User: An aspartate on a loop of the target, a peptidyl-tRNA hydrolase from ecological metagenomes, offers its negative charge beside a greasy helical patch. How does this nanobody meet it?

Target: MTNIGPGKTGVVESDTSPVLYILMRTDLASMNAGKGHAQASHASNAFWKHVSDKYLNHSADVDVLFGEEIEDLVNQWRFETPQGFGTVLVLGVNEIEMRTAVDVADKVGYVSGVVHDPTYPLVDGDFCHFIPLDTCGYIFGDKNDPLLGAVVGNFNLHP

Starting nanobody: EVQLVESGGGLVQPGGSLRLSCAASGFTISDYSMAWFRQAPGKEREFVAESLFDDLTIYGASVVGRFTMSRDDSKNTVYLQMNSLRAEDTAVYYCAARLGYNLLGGYDYWGQGTLVTVSS

Expert: Binder R98, in CDR3, forms a salt bridge with that aspartate, D145. Binder F37, F47, E50 and I58 cover the patch at target P146, L147 and A150. Numbering is sequential along each chain, not by an antibody scheme. All structures, and every gain, loss or tie in binding, are computed rather than measured.

User: The first candidate is D54Y/R98Q/G100T/L104Y. In CDR2, D54 grazes target K107; in CDR3, R98 pairs with target D145, G100 brushes F66 and L104 rests on E69. Suppose I say this impairs recognition. True?

Expert: True, predicted recognition is far worse, and no reliable pose emerges. Glutamine cannot keep the salt bridge, a plausible cost, though any of the mutations could contribute.

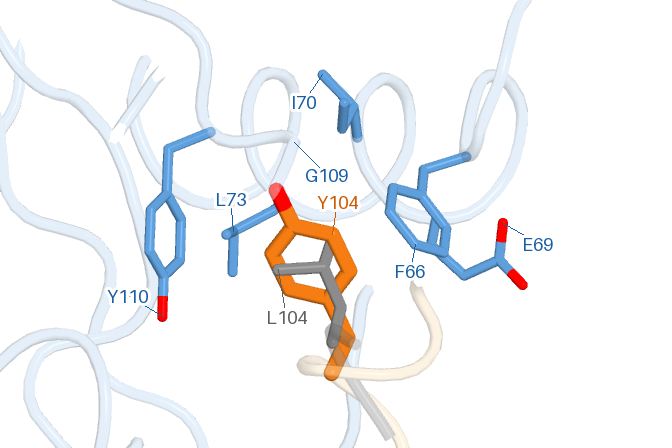
L104Y on the earlier pose near target F66, E69 and I70, with the old side chain gray, the new one orange and the target blue. Only one of the repeated predictions is pictured each time, with dashes for its possible hydrogen bonds; the discussion ignores those that don't recur across predictions.

User: Any binding penalty from L56P/Y59Q/R98M? CDR2's L56 lies against target V104, Y59 skims A150, and R98 has its salt bridge.

Expert: Yes, a large predicted penalty, again without a dependable pose. Methionine lacks the charge, and proline may distort CDR2, but their effects cannot be separated from Y59Q.

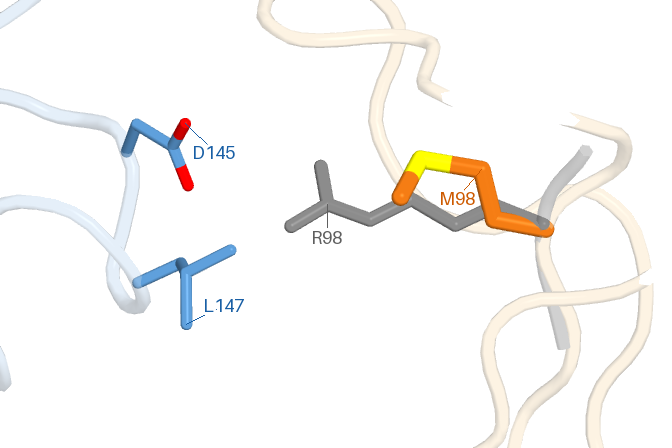
R98M on the earlier pose, beside target D145 and L147.

User: What is the verdict on I58V? This CDR2 isoleucine contacts target V104, L147 and A150.

Expert: Beneficial, as predicted, so it becomes the incumbent, the best design so far. Valine keeps L147 and A150 but releases V104, while binder Y107 gains target P146. Trimming a methyl group may let the nanobody settle more comfortably.

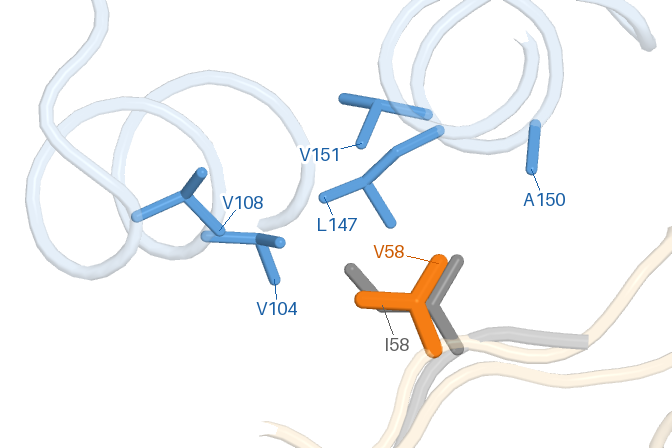
I58V among target V104, L147 and A150.

User: Estimate the effect of L103G, at a CDR3 leucine leaning on target F66 and V108.

Expert: It likely improves binding and is carried forward. Glycine makes no lasting contact, so the contacts don't explain the gain. Perhaps leucine's shape fits this loop position awkwardly.

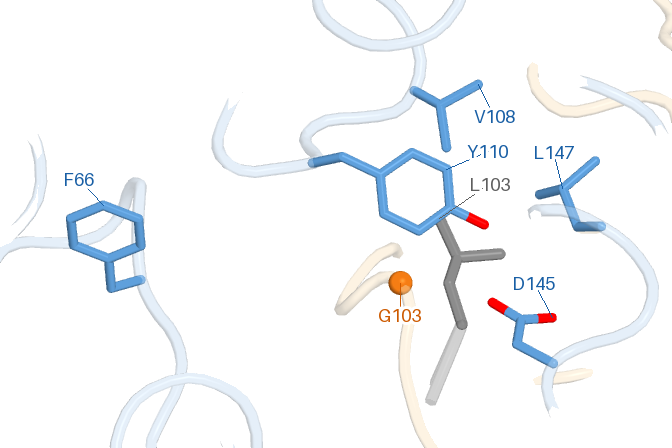
L103G near target F66 and V108.

User: If the incumbent acquires Y101W, which way does binding move? That CDR3 tyrosine now sits on target V108 and G109.

Expert: Probably nowhere, so tyrosine stays. The larger ring adds target I70 and Y110, but the pose shifts, and broader contact brings no clear benefit.

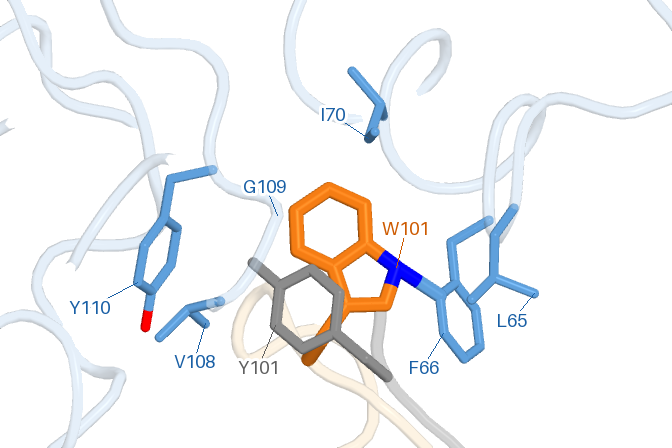
Y101W with target I70, V108, G109 and Y110.

User: Take L52F/Y59K/N102L/L104Y. CDR2's L52 meets target V108 and Y59 grazes A150; CDR3's N102 brushes E69 and I70, and L104 rests on E69. Recognition suffers: true or false?

Expert: True, the predicted drop is large and no credible pose forms. The added rings might crowd the interface, but no mutation is isolated.

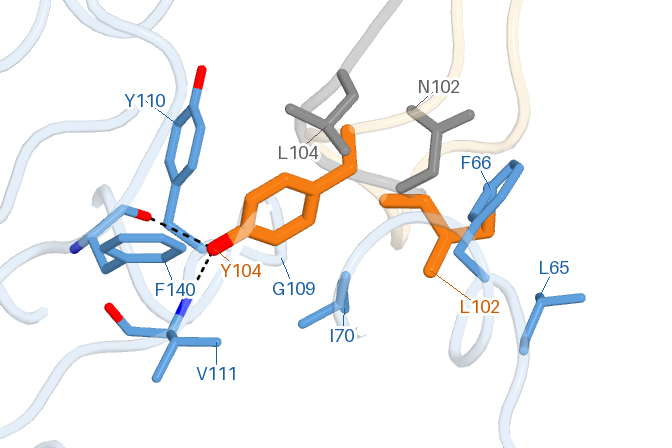
L104Y and N102L near target F66, I70 and Y110.

User: Does Y59R alone carry a penalty? The tyrosine has only its light touch on target A150.

Expert: Yes, a heavy one in the prediction. Arginine skims A150 just as lightly, so target contacts offer no explanation. The tyrosine may support CDR2's own structure, which would also fit the candidates containing Y59Q and Y59K.

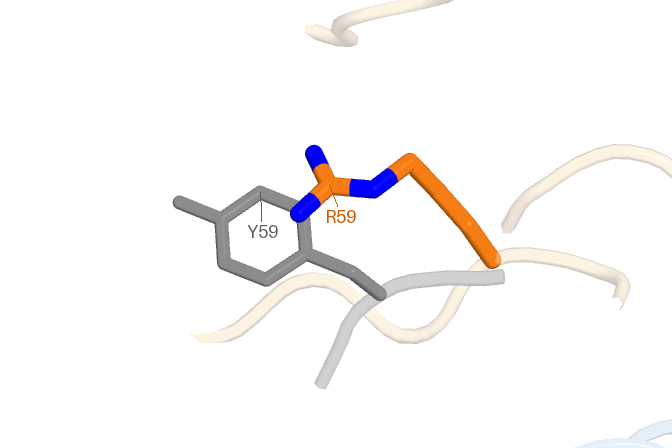
Y59R, with no target residue close enough to draw.

User: Your verdict on N102R/L104T/G105N in CDR3? N102 grazes target E69 and I70, L104 contacts E69, and G105 has no regular partner.

Expert: Predicted to be beneficial, and all three enter the incumbent. R102 lies against target F66, and T104 lightly touches E13, D142 and D145. N105 hydrogen-bonds to D142 and nestles against N144 and D145. Polar side chains plausibly suit this acidic edge, though the credit is shared.

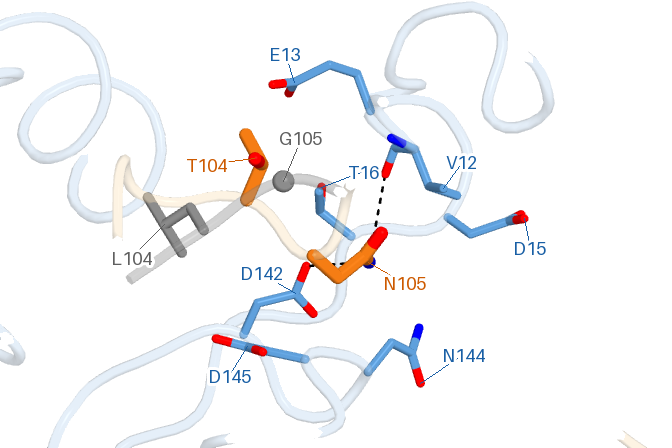
G105N and L104T near target E13, D142, N144 and D145.

User: Does L99F/G103R/Y107F improve, impair or maintain binding? In CDR3, L99 contacts target F66, G103 skims E69, I70 and L73, and Y107 skims V11, P146 and L147.

Expert: It likely impairs binding severely. R103 reaches target F66, Y110 and L147 and makes backbone-mediated hydrogen bonds with E69 and V108, while F107 just brushes P146. But the pose shifts: F99 loses F66, binder F47 loses L147, and Y101 loses I70 and Y110. The new bulk may displace better packing.

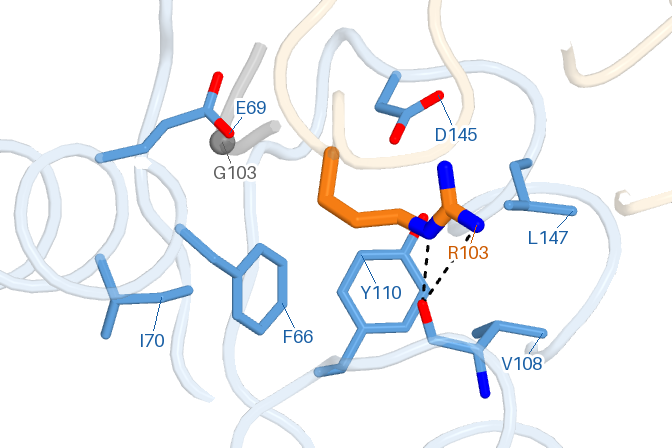
G103R among target F66, E69, V108, Y110 and L147.

User: Where would L52V/Y101M/N105M take the incumbent? L52 contacts target V108, Y101 covers I70, G109 and Y110, and N105 bonds to D142 beside N144 and D145.

Expert: Downward, most likely. V52 only grazes V108 and L147, M101 moves onto those same residues, and M105 merely brushes D142. Thinner packing, the missing ring and the lost hydrogen bond could each matter.

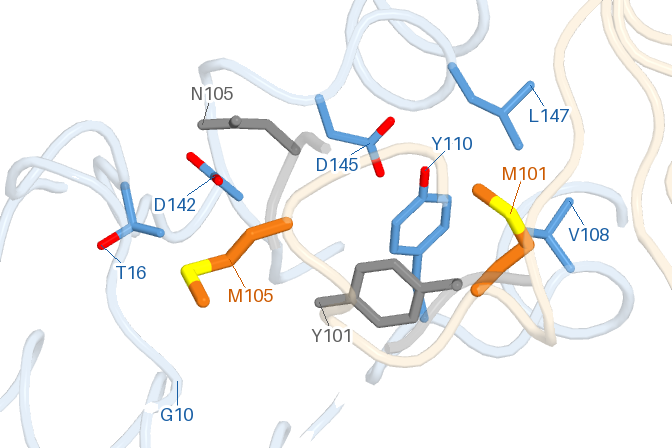
Y101M and N105M with target V108, D142 and L147.

User: Consider Y59F/G106K/Y107K. Y59 skims target A150, CDR3's G106 has no steady partner, and Y107 skims V11, P146 and L147. Is it true that recognition would be impaired?

Expert: True, greatly so in the model, which finds no trustworthy pose. Lysine at 107 puts charge near a nonpolar patch, but the sensitive Y59 changes too, so the cause is uncertain.

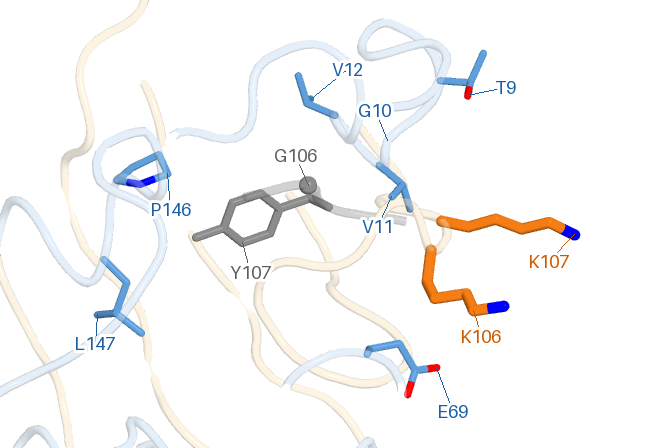
Y107K and G106K on the earlier pose, near target V11, P146 and L147.

User: Any penalty from L56R/R98V/L99F/Y101L? L56 now grazes target V104, K107 and V108; R98 pairs with D145, L99 meets F66, and Y101 covers I70, G109 and Y110.

Expert: Yes, a steep predicted penalty, with no convincing pose. Both the salt bridge and the ring at 101 are removed. Every candidate so far without R98 fares badly, although always alongside other mutations.

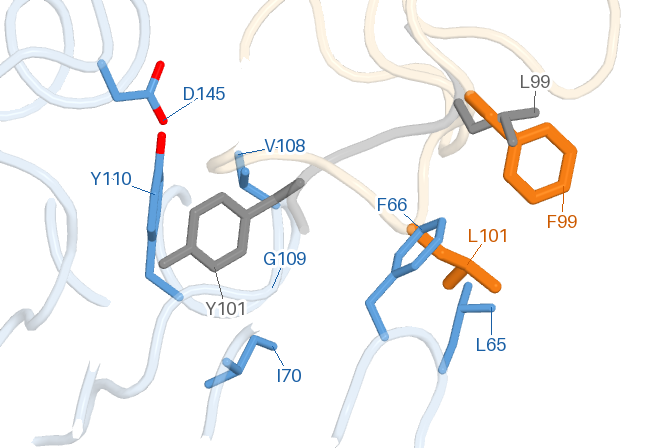
Y101L and L99F on the earlier pose, near target F66, I70 and Y110.

User: And the verdict on Y107D alone? The ring lightly touches target V11, P146 and L147.

Expert: Strongly detrimental in the prediction, leaving no reliable pose. A carboxylate probably suits these nonpolar neighbours poorly, and the ring may also brace CDR3.

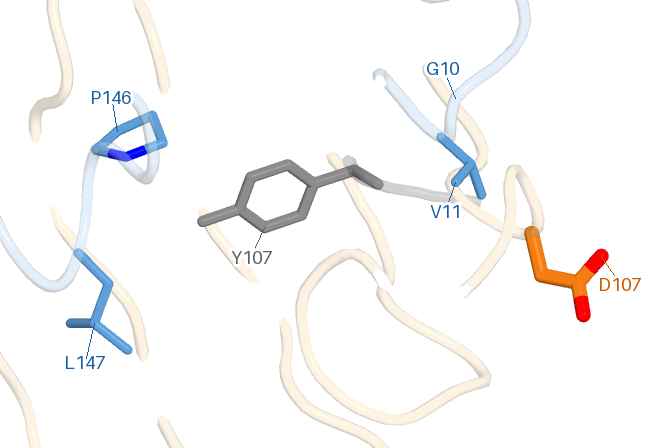
Y107D on the earlier pose, beside target V11, P146 and L147.

User: Estimate F53S/Y101W/G103V/G106R. CDR2's F53 and CDR3's G106 lack steady partners, Y101 covers target I70, G109 and Y110, and G103 skims E69, I70 and L73.

Expert: It likely improves binding, and becomes the incumbent. S53 stays unengaged, while W101 moves onto target L65, F66 and E69. V103 fits against F66, E69, G109 and Y110, its backbone bonding to E69, and R106 forms a salt bridge with E13.

Target E69 also gains a salt bridge from R102 and a hydrogen bond from T104, and R98 adds L147, though N105 loses its earlier bond to D142. Since Y101W alone was neutral, the gain probably depends on its companions, perhaps through compact packing and charge pairing.

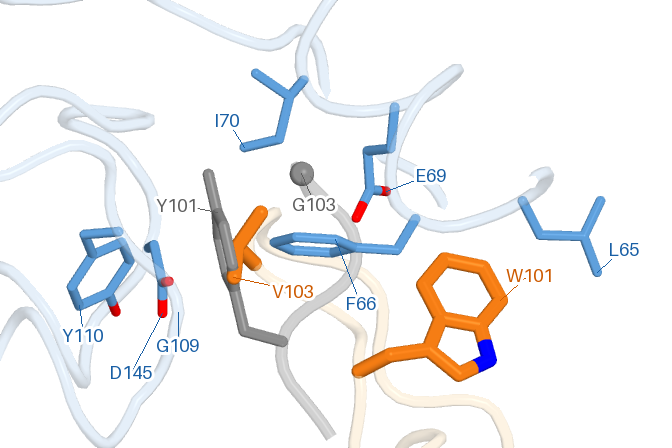
Y101W and G103V among target L65, F66, E69 and Y110.

User: If the incumbent takes W101F, which direction does binding go? The tryptophan spans target L65, F66 and E69.

Expert: Most likely down. Phenylalanine keeps L65 and F66 but loses E69, and binder V103 loses target G109. In this arrangement the larger ring seems to fill the space and support its neighbour.

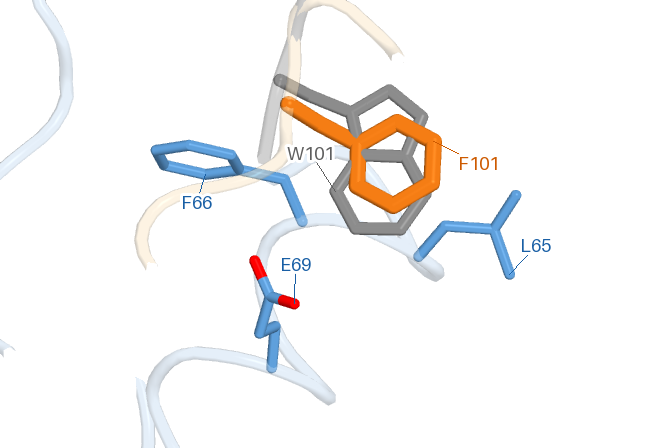
W101F beside target L65, F66 and E69.

User: Binder Y109, at the end of CDR3, has no lasting target contact. Y109K would impair recognition. True?

Expert: Not true; predicted recognition holds about steady, and the incumbent stands. Lysine finds no partner either, so the position appears peripheral.

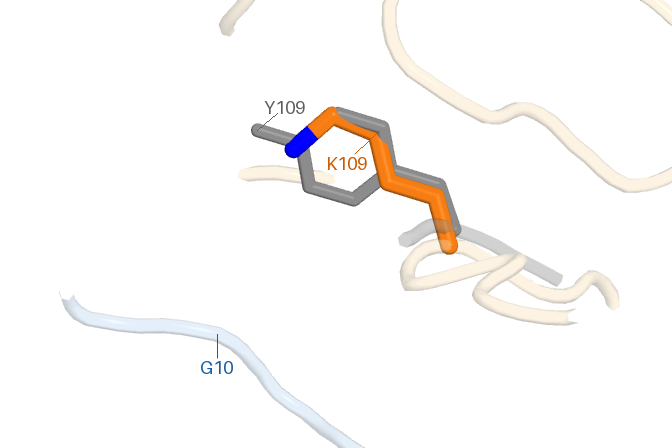
Y109K near target G10.

User: Is there a penalty for R106Y/Y107F/D108T? R106 pairs with target E13, Y107 rests on P146, and CDR3's D108 has no steady partner.

Expert: None is predicted, and no bonus either, so the incumbent remains. Y106 lies along target V11 to S14 and bonds to the V12 backbone, F107 grazes N3 and P146, and T108 stays free. The pose shifts: W101 trades target L65 for V108 and G109, while binder E50 and R98 release L147. The new contacts may offset those losses and the missing salt bridge.

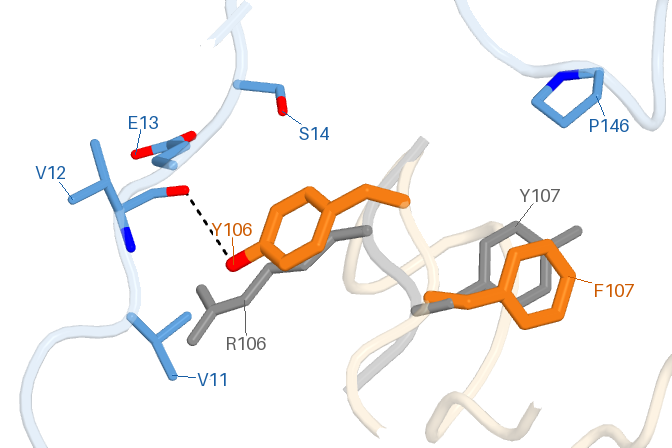
R106Y and Y107F near target V11 to S14 and P146, with the old binder laid onto the new pose.

User: Which design is best overall, and what does this target want?

Expert: The best carries F53S/I58V/Y101W/N102R/L103V/L104T/G105N/G106R. Its predicted binding is far better than the start's, with a confidently modelled interface.

Final nanobody: EVQLVESGGGLVQPGGSLRLSCAASGFTISDYSMAWFRQAPGKEREFVAESLSDDLTVYGASVVGRFTMSRDDSKNTVYLQMNSLRAEDTAVYYCAARLGWRVTNRYDYWGQGTLVTVSS

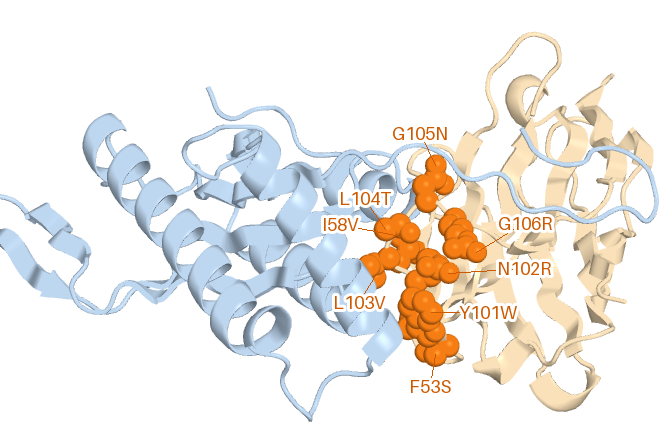
The final complex, with target pale blue, binder pale orange and side chains that differ from the start as orange spheres.

The predictions favor hydrophobic cover for target P146, L147 and A150, from framework F37 and F47, a compact V58 and a ring at binder 107, with L52 against target V108. Around target F66, they favor tryptophan over phenylalanine at 101, beside valine at 103.

At the acidic residues they favor positive or hydrogen-bonding partners: R98 for target D145, R102 and T104 for E69, N105 along D142 to D145, and R106 for E13. Most of that support comes from grouped mutations, and tyrosine at 106 does about as well in one combination.

They disfavor replacing Y59, charge at 107 and, less certainly, losing R98 or putting long side chains at 103. Extra contacts alone do not promise better predicted binding.